Q: What surface does this binder cover, and what are the sequences?

A: The minibinder covers a mostly helical face, with adjoining loops, of a DUF222 domain-containing protein from Mycobacterium. Every structure and binding outcome here is a prediction, and none is a measurement.

Target: LAESRAARAVWQALPGEPLPPRYAATAAAQRDGRIGASHVAVIRRFFDQLPCWVDAPTRDAAEADLARWAGEHRPESLRKVADRIACYLNPDGVFHDEDRLRHRGLTLGAQQPDGMSQLRGWLTPEARATIEAVLAKLAAAGMCNPDDPAPVVDGQPGQEAIQRDSRSAAQRNHDGLN

Starting binder: GDRYVFLSPFLIRNKDGRLTPVPIEFVFDDDDDDDDREIAKMLLEFFSKVEAELIEELRAERQ

Folding the sequences together gives this model.
Amino acid sequence: LAESRAARAVWQALPGEPLPPRYAATAAAQRDGRIGASHVAVIRRFFDQLPCWVDAPTRDAAEADLARWAGEHRPESLRKVADRIACYLNPDGVFHDEDRLRHRGLTLGAQQPDGMSQLRGWLTPEARATIEAVLAKLAAAGMCNPDDPAPVVDGQPGQEAIQRDSRSAAQRNHDGLN
Amino acid sequence: GDRYVFLSPFLIRNKDGRLTPVPIEFVFDDDDDDDDREIAKMLLEFFSKVEAELIEELRAERQ
């Protein structure tokens, strides 16, 4: 009974006859009490999202590792590693546009006592490309440098302005978007 | 905090069936906890196994 329920937690069974568990390592770990329902949900979601062209040895290795790691880590940590594996196995992405739209967002944090504010968020690929194009011009060395007596904001900076620029890339990005 | 990115190429089969190197990036900052380091170890362990299986598969095909 526990075997049957654990096996159904990690695969779709046709009505009628029982099928062998598709995810034997996960089913065994659940049967043995080493992992919980939240761990099984992480593993199932990983395989539901994995593209069909990922070959069987890779699928088997992923299931064995995820089942073993589920016994050693919290579901939240397991999900982080599972998501990273999925991204690397399919770098072109199997994730739907709907998921990208759901996650997009920018948050401007409250101004701190030193006057600084944190900007956090997630950009769509289109928004990222737009920002990269702006930064390629305005965050280049010598551009938009507040340490210059006459900051270059248009055209090409001179070699002296480029050499004088001691800012980090992150500082240049900030100044370029000012 | 500071961030660190490592590139560690591993061979995987892509959607076309070809072996493609995939650079795996690890991002750490100065106040990262041990979870991020442990996740990096887990990723390296997994992809090392996948690559080893691919290499053995290629050797068997040549036999």

Q: Round one changes the binder's lysine 15 to proline and isoleucine 24 to valine. What happens?

A: Lys15, in a loop, rests on target Trp53 and pairs with Asp92; Ile24, on the second strand, lies against target Tyr88. The variant ranks lower than the parent, the best design so far. Valine keeps its contact, but proline loses both, a possible cause.

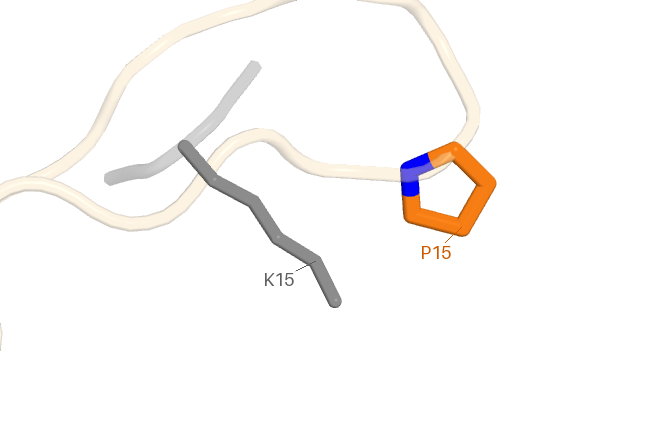
Lysine 15 to proline, with no target residue near enough to draw; close-ups show old side chains gray, new ones orange and target residues blue. Here and below, any dashes link polar atoms that lie close in one sampled model; the description keeps to bonds found in a majority of the models.

Q: Asparagine 14 to valine with glutamate 38 to histidine?

A: Asn14, on the first strand, grazes target Trp53, and helical Glu38 meets target His73. This ranks far lower. No reliable pose emerges, so the cause is unclear.

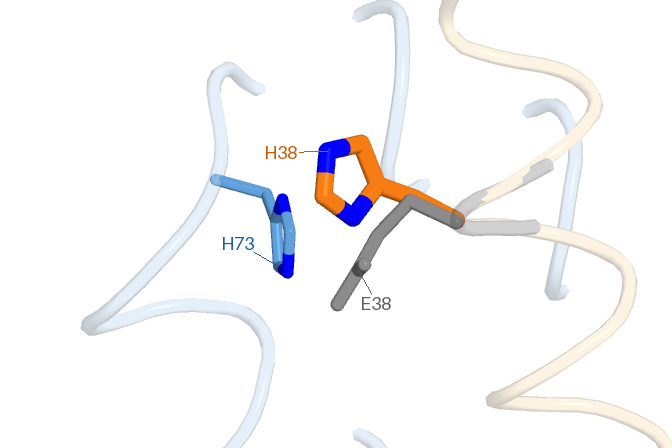
Glutamate 38 to histidine, beside target His73.

Q: Glutamate 45 to tyrosine and valine 50 to phenylalanine?

A: Both are helical. Glu45 bridges to target Arg68 near the like-charged Asp65; Val50 brushes target Thr58 and Ala61. The modelled interface deteriorates sharply. The binder's placement becomes uncertain, perhaps because two large rings crowd the helix face.

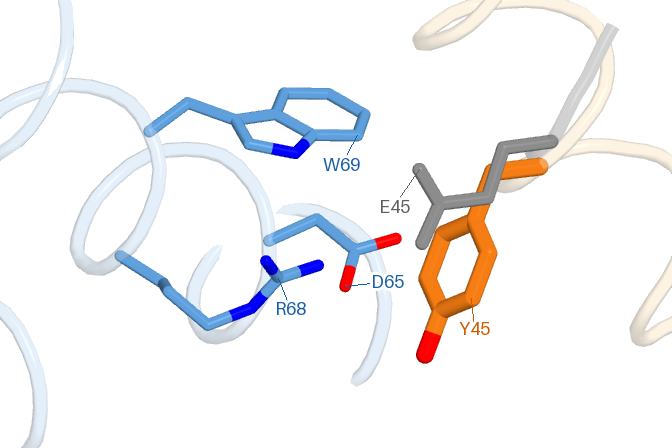
Glutamate 45 to tyrosine, with target Asp65, Arg68 and Trp69.

Q: What about glutamate 45 to glutamine and phenylalanine 47 to asparagine?

A: Glu45 has its Arg68 bridge, and helical Phe47 presses on target Tyr88 and Leu89. The pair ranks much lower. No pose is dependable; small, polar asparagine is probably ill suited to those hydrophobic neighbours.

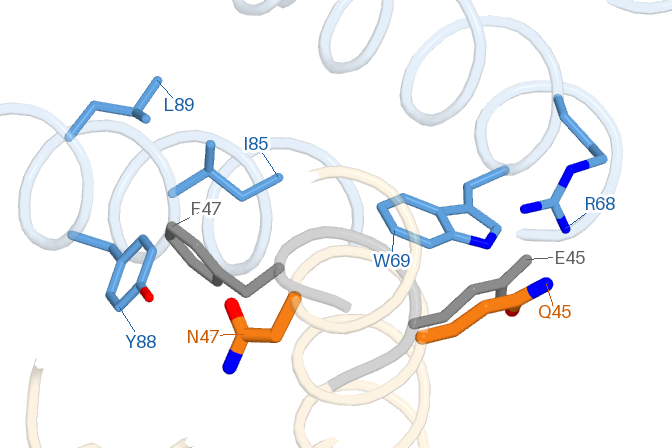
Glutamate 45 to glutamine and phenylalanine 47 to asparagine, with target Arg68, Trp69, Ile85, Tyr88 and Leu89.

Q: Proline 23 to aspartate and phenylalanine 46 to asparagine?

A: Pro23, on the second strand, skims target Tyr88, while helical Phe46 covers target Ala61, Ala62 and Ile85. The result ranks far lower. The prediction cannot settle on a pose, plausibly because that nonpolar patch loses its cover.

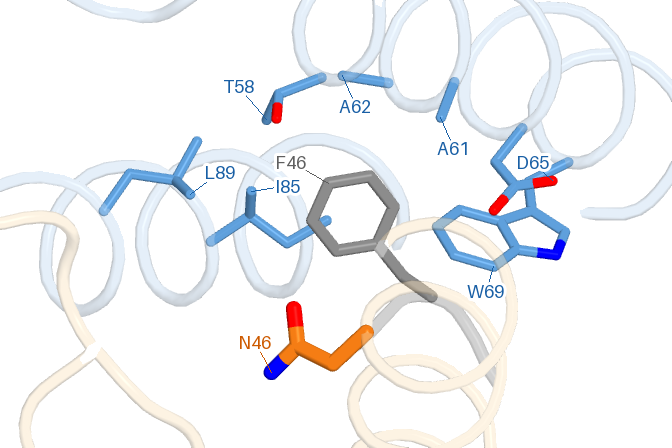
Phenylalanine 46 to asparagine, overlaid on the parent's pose near target Ala61, Ala62 and Ile85.

Q: Glutamate 38 to aspartate and glutamate 45 to glycine?

A: These touch target His73 and Arg68, respectively. The ranking holds about level, and the parent stays. Aspartate still reaches His73, while glycine has no lasting contact. Losing the bridge may be offset by relieving repulsion from Asp65, which casts suspicion on the earlier replacements at 47 and 50.

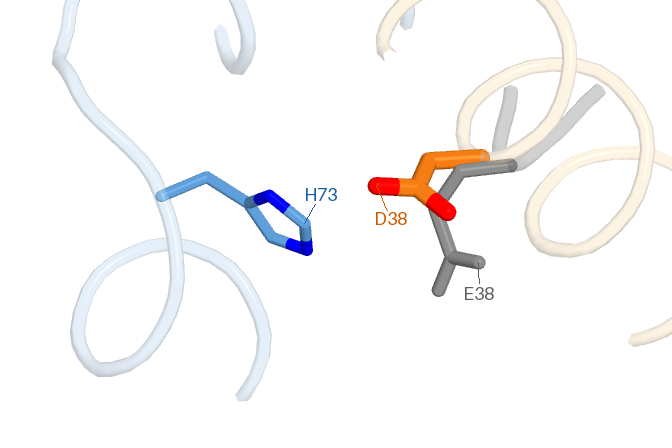
Glutamate 38 to aspartate, beside target His73.

Q: Asparagine 14 to threonine with isoleucine 24 to valine?

A: The originals graze target Trp53 and lean on Tyr88, respectively. The modelled interface deteriorates. Both contacts persist, leaving the drop unexplained.

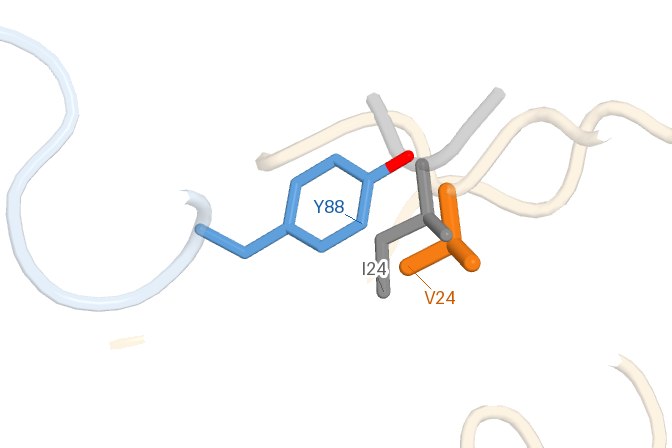
Isoleucine 24 to valine, against target Tyr88.

Q: Proline 23 to aspartate and glutamate 53 to methionine?

A: Pro23 skims target Tyr88; helical Glu53 has no consistent partner. The modelled interface improves, making this the parent. Met53 reaches target Pro57, and binder Phe46 gains Leu89, though binder Leu43 loses Ile85. Added hydrophobic contact may explain the gain. Asp23 still only skims Tyr88, and its tolerance here implicates Asn46 in round five.

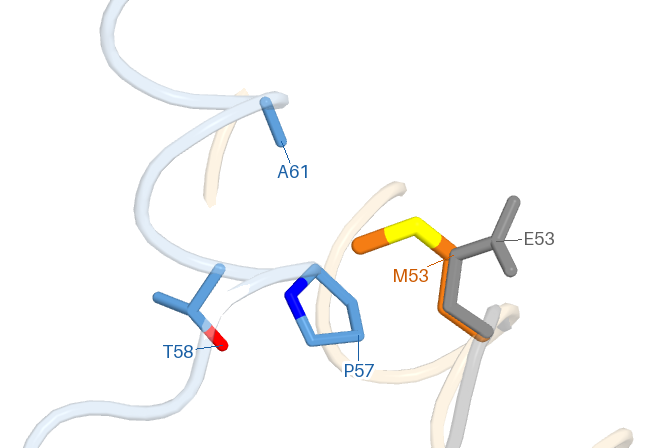
Glutamate 53 to methionine, with target Pro57, Thr58 and Ala61.

Q: Aspartate 23 to glycine and methionine 42 to isoleucine?

A: Asp23 lies at the edge of target Tyr88; helical Met42 nestles among target Trp69, His73 and Val81. The design ranks far lower. Ile42 and binder Glu38 both miss His73, and binder Leu43 trades Val81 for Ile85. Branched isoleucine may lack methionine's reach, and glycine may loosen the strand.

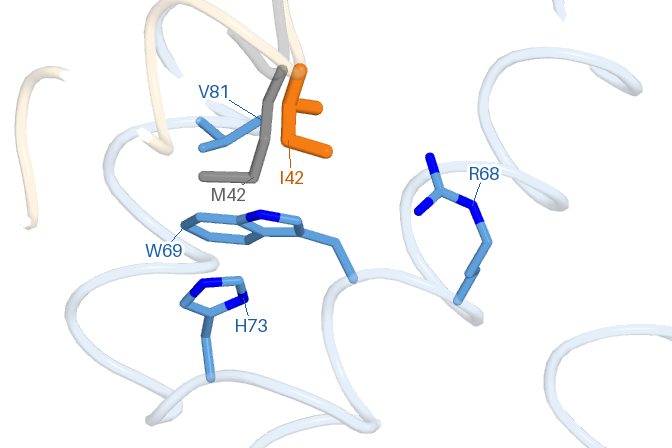
Methionine 42 to isoleucine, with target Arg68, Trp69, His73 and Val81.

Q: Serine 8 to arginine and aspartate 35 to glutamate?

A: Ser8, on the first strand, makes no steady contact; helical Asp35 pairs with target Lys80. This ranks higher and becomes the parent. Glu35 keeps Lys80, adds a salt bridge to target Arg74 and hydrogen-bonds to Ser77. Its extra length is the likely benefit, as Arg8 finds no partner, though neither replacement appears alone.

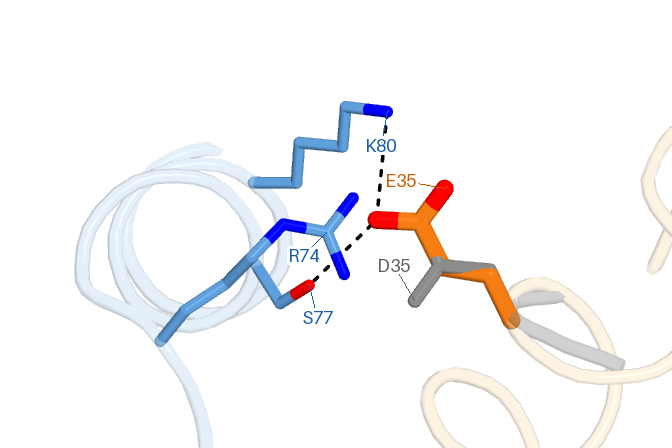
Aspartate 35 to glutamate, with target Arg74, Ser77 and Lys80.

Q: Phenylalanine 46 to glutamine and valine 50 to tyrosine?

A: Phe46 now spans target Ala61, Ala62, Ile85 and Leu89; Val50 brushes target Thr58. The modelled interface deteriorates severely. No trustworthy pose remains. A polar amide at 46 and a bulky ring at 50 are both suspects.

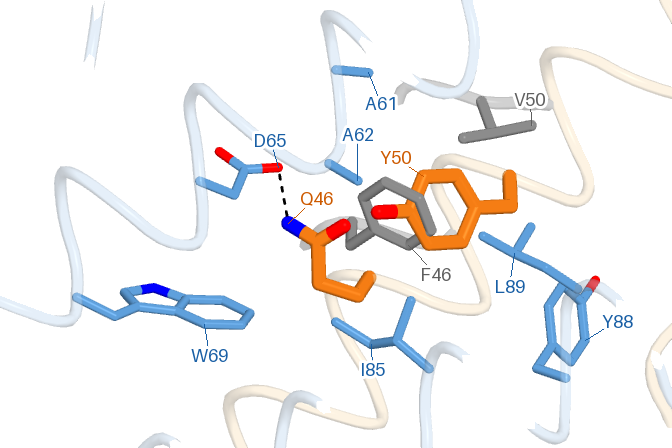
Phenylalanine 46 to glutamine and valine 50 to tyrosine, near target Ala61, Ala62, Ile85 and Leu89.

Q: Leucine 43 to valine and phenylalanine 46 to tyrosine?

A: Helical Leu43 contacts target Val81 and Arg84; Phe46 covers its nonpolar patch. The ranking is essentially unchanged, so the parent stands. Val43 shifts to target Ile85. Tyr46 retains the patch and hydrogen-bonds to the backbone of target Thr58, suggesting the ring is what matters.

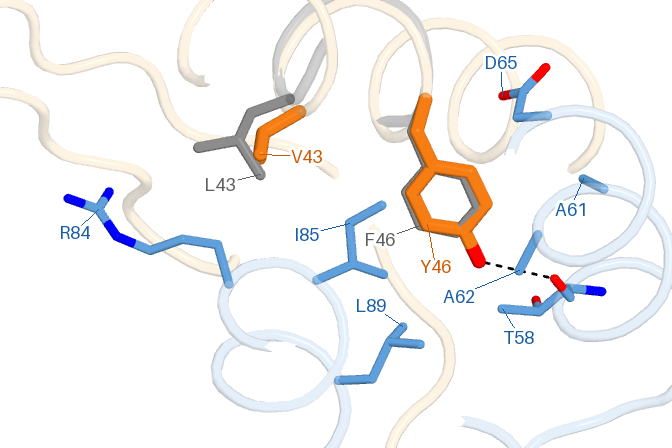
Phenylalanine 46 to tyrosine and leucine 43 to valine, near target Thr58, Ala61, Arg84 and Ile85.

Q: Asparagine 14 to glycine and lysine 15 to proline?

A: Asn14 grazes target Trp53, and Lys15 rests on it. The modelled interface improves, and both carry forward. Pro15 sits against target Trp53 and Val94, while binder Ile12 gains Leu89 and binder Val22 gains Pro91. Glycine may let the loop seat a proline that found no partner in round one, although the parent also differs.

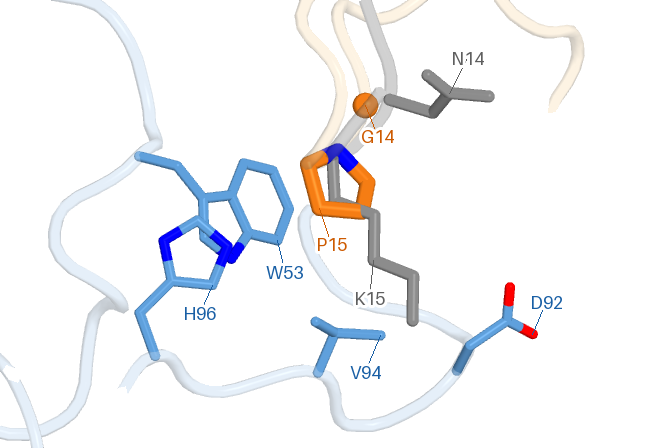
Lysine 15 to proline and asparagine 14 to glycine, with target Trp53, Asp92, Val94 and His96.

Q: Isoleucine 24 to valine and aspartate 31 to glutamate?

A: Ile24 lies on target Tyr88; Asp31, in a loop, has no regular contact. This ranks alongside the parent, which stays. Glu31 remains unengaged, and binder Val22 joins Val24 on Tyr88, perhaps compensating for the smaller side chain.

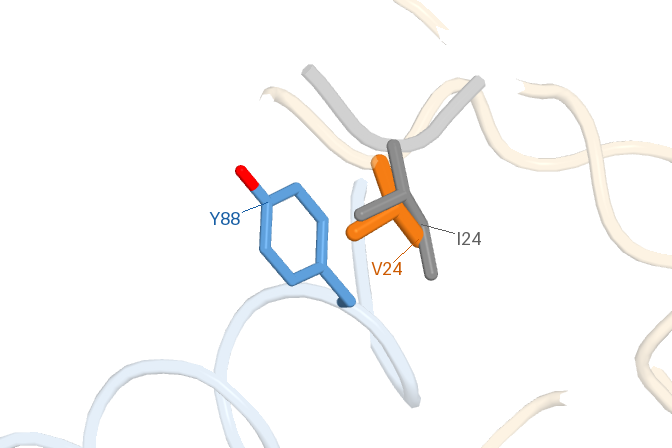
Isoleucine 24 to valine, with target Tyr88.

Q: Isoleucine 24 to valine with glutamate 57 to aspartate?

A: Ile24 touches target Tyr88, and helical Glu57 has no steady partner. The ranking hardly moves, and neither is kept. Binder Val22 again joins Val24 on Tyr88; Asp57 stays free. Valine seems tolerable in this parent, so its companions may explain rounds one and seven.

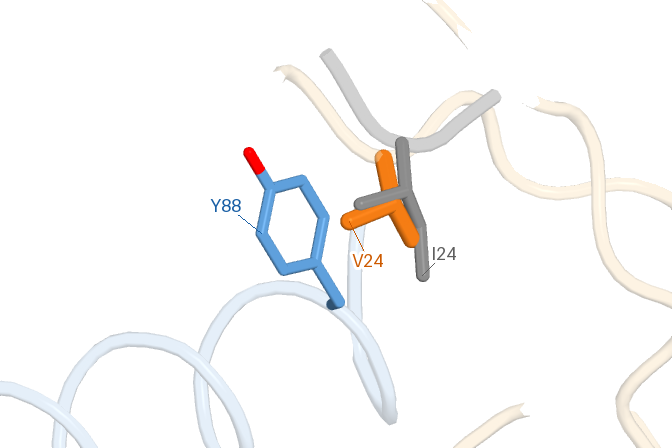
Isoleucine 24 to valine, next to target Tyr88.

Q: Valine 22 to methionine and phenylalanine 47 to leucine?

A: Val22, on the second strand, meets target Pro91; Phe47 contacts target Ile85, Tyr88 and Leu89. The variant ranks lower. Met22 adds Tyr88, but Leu47 keeps only Tyr88, and binder Glu25 loses its backbone hydrogen bonds to target Arg84 and Tyr88. Leucine may underfill the site.

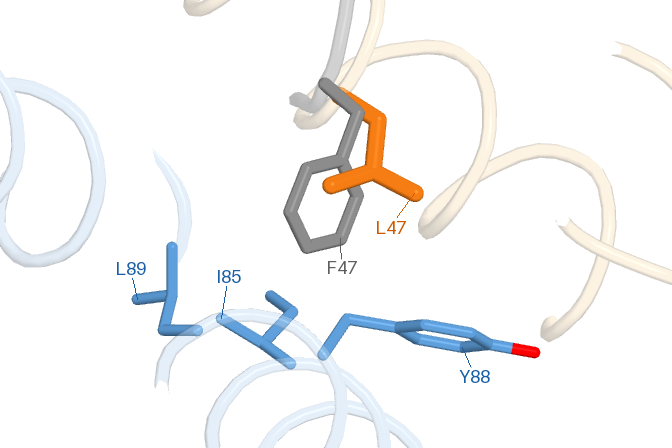
Phenylalanine 47 to leucine, with target Ile85, Tyr88 and Leu89.

Q: Phenylalanine 46 to methionine and phenylalanine 47 to tyrosine?

A: Together these rings cover target Ala61, Ala62, Ile85, Tyr88 and Leu89. The modelled interface deteriorates. Both replacements miss Leu89. Tyr47 hydrogen-bonds to the backbone of target Arg84, and the first strand gains Tyr88 contacts, but binder Glu25 loses its backbone bonds. That rearrangement probably costs more than it returns.

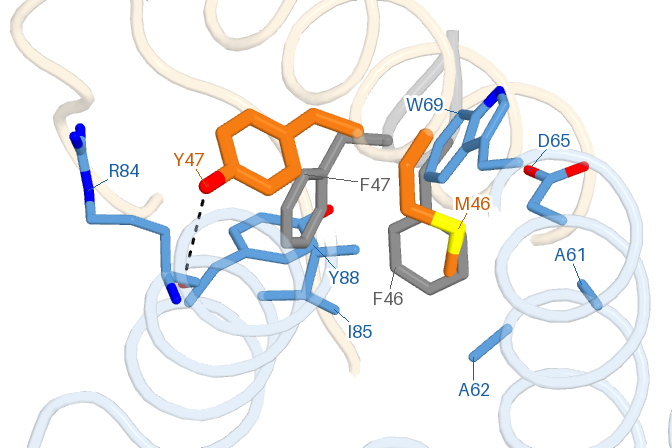
Phenylalanine 46 to methionine and phenylalanine 47 to tyrosine, near target Ala61, Arg84, Ile85 and Tyr88.

Q: Which design ranks highest overall?

A: The one from round thirteen, which ranks far above the start with a confidently predicted interface. It carries Arg8, Gly14, Pro15, Asp23, Glu35 and Met53.

Final binder: GDRYVFLRPFLIRGPDGRLTPVDIEFVFDDDDDDEDREIAKMLLEFFSKVEAMLIEELRAERQ

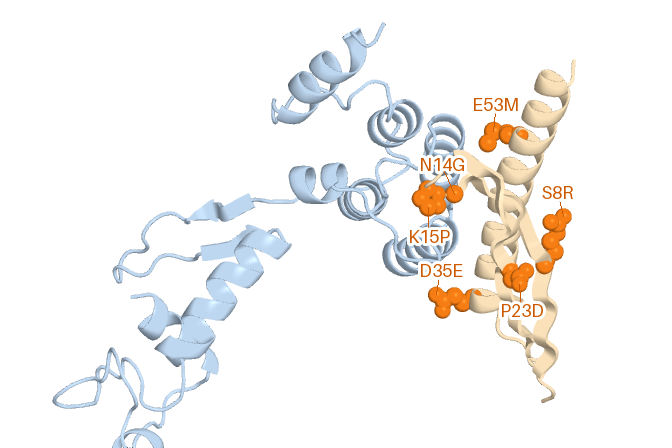
The final complex, with the target pale blue, the binder pale orange and changed side chains as orange spheres.

Q: What does this target want from a binder?

A: The predictions favor a hydrophobic helix face: an aromatic ring at binder position 46 over target Ala61, Ala62, Ile85 and Leu89, phenylalanine at 47 against Tyr88 and Leu89, and flexible methionines at 42 and 53, reaching His73 and Pro57. Around it, they favor glutamate at 35 for target Arg74, Ser77 and Lys80, Gly14 with Pro15 by Trp53 and Val94, and a strand that keeps Glu25's backbone bonds.

Since every replacement comes paired, the cautions are inferences: avoid polar amides at 46 or 47, bulky rings at 50, and changes that uncover target His73 or Leu89.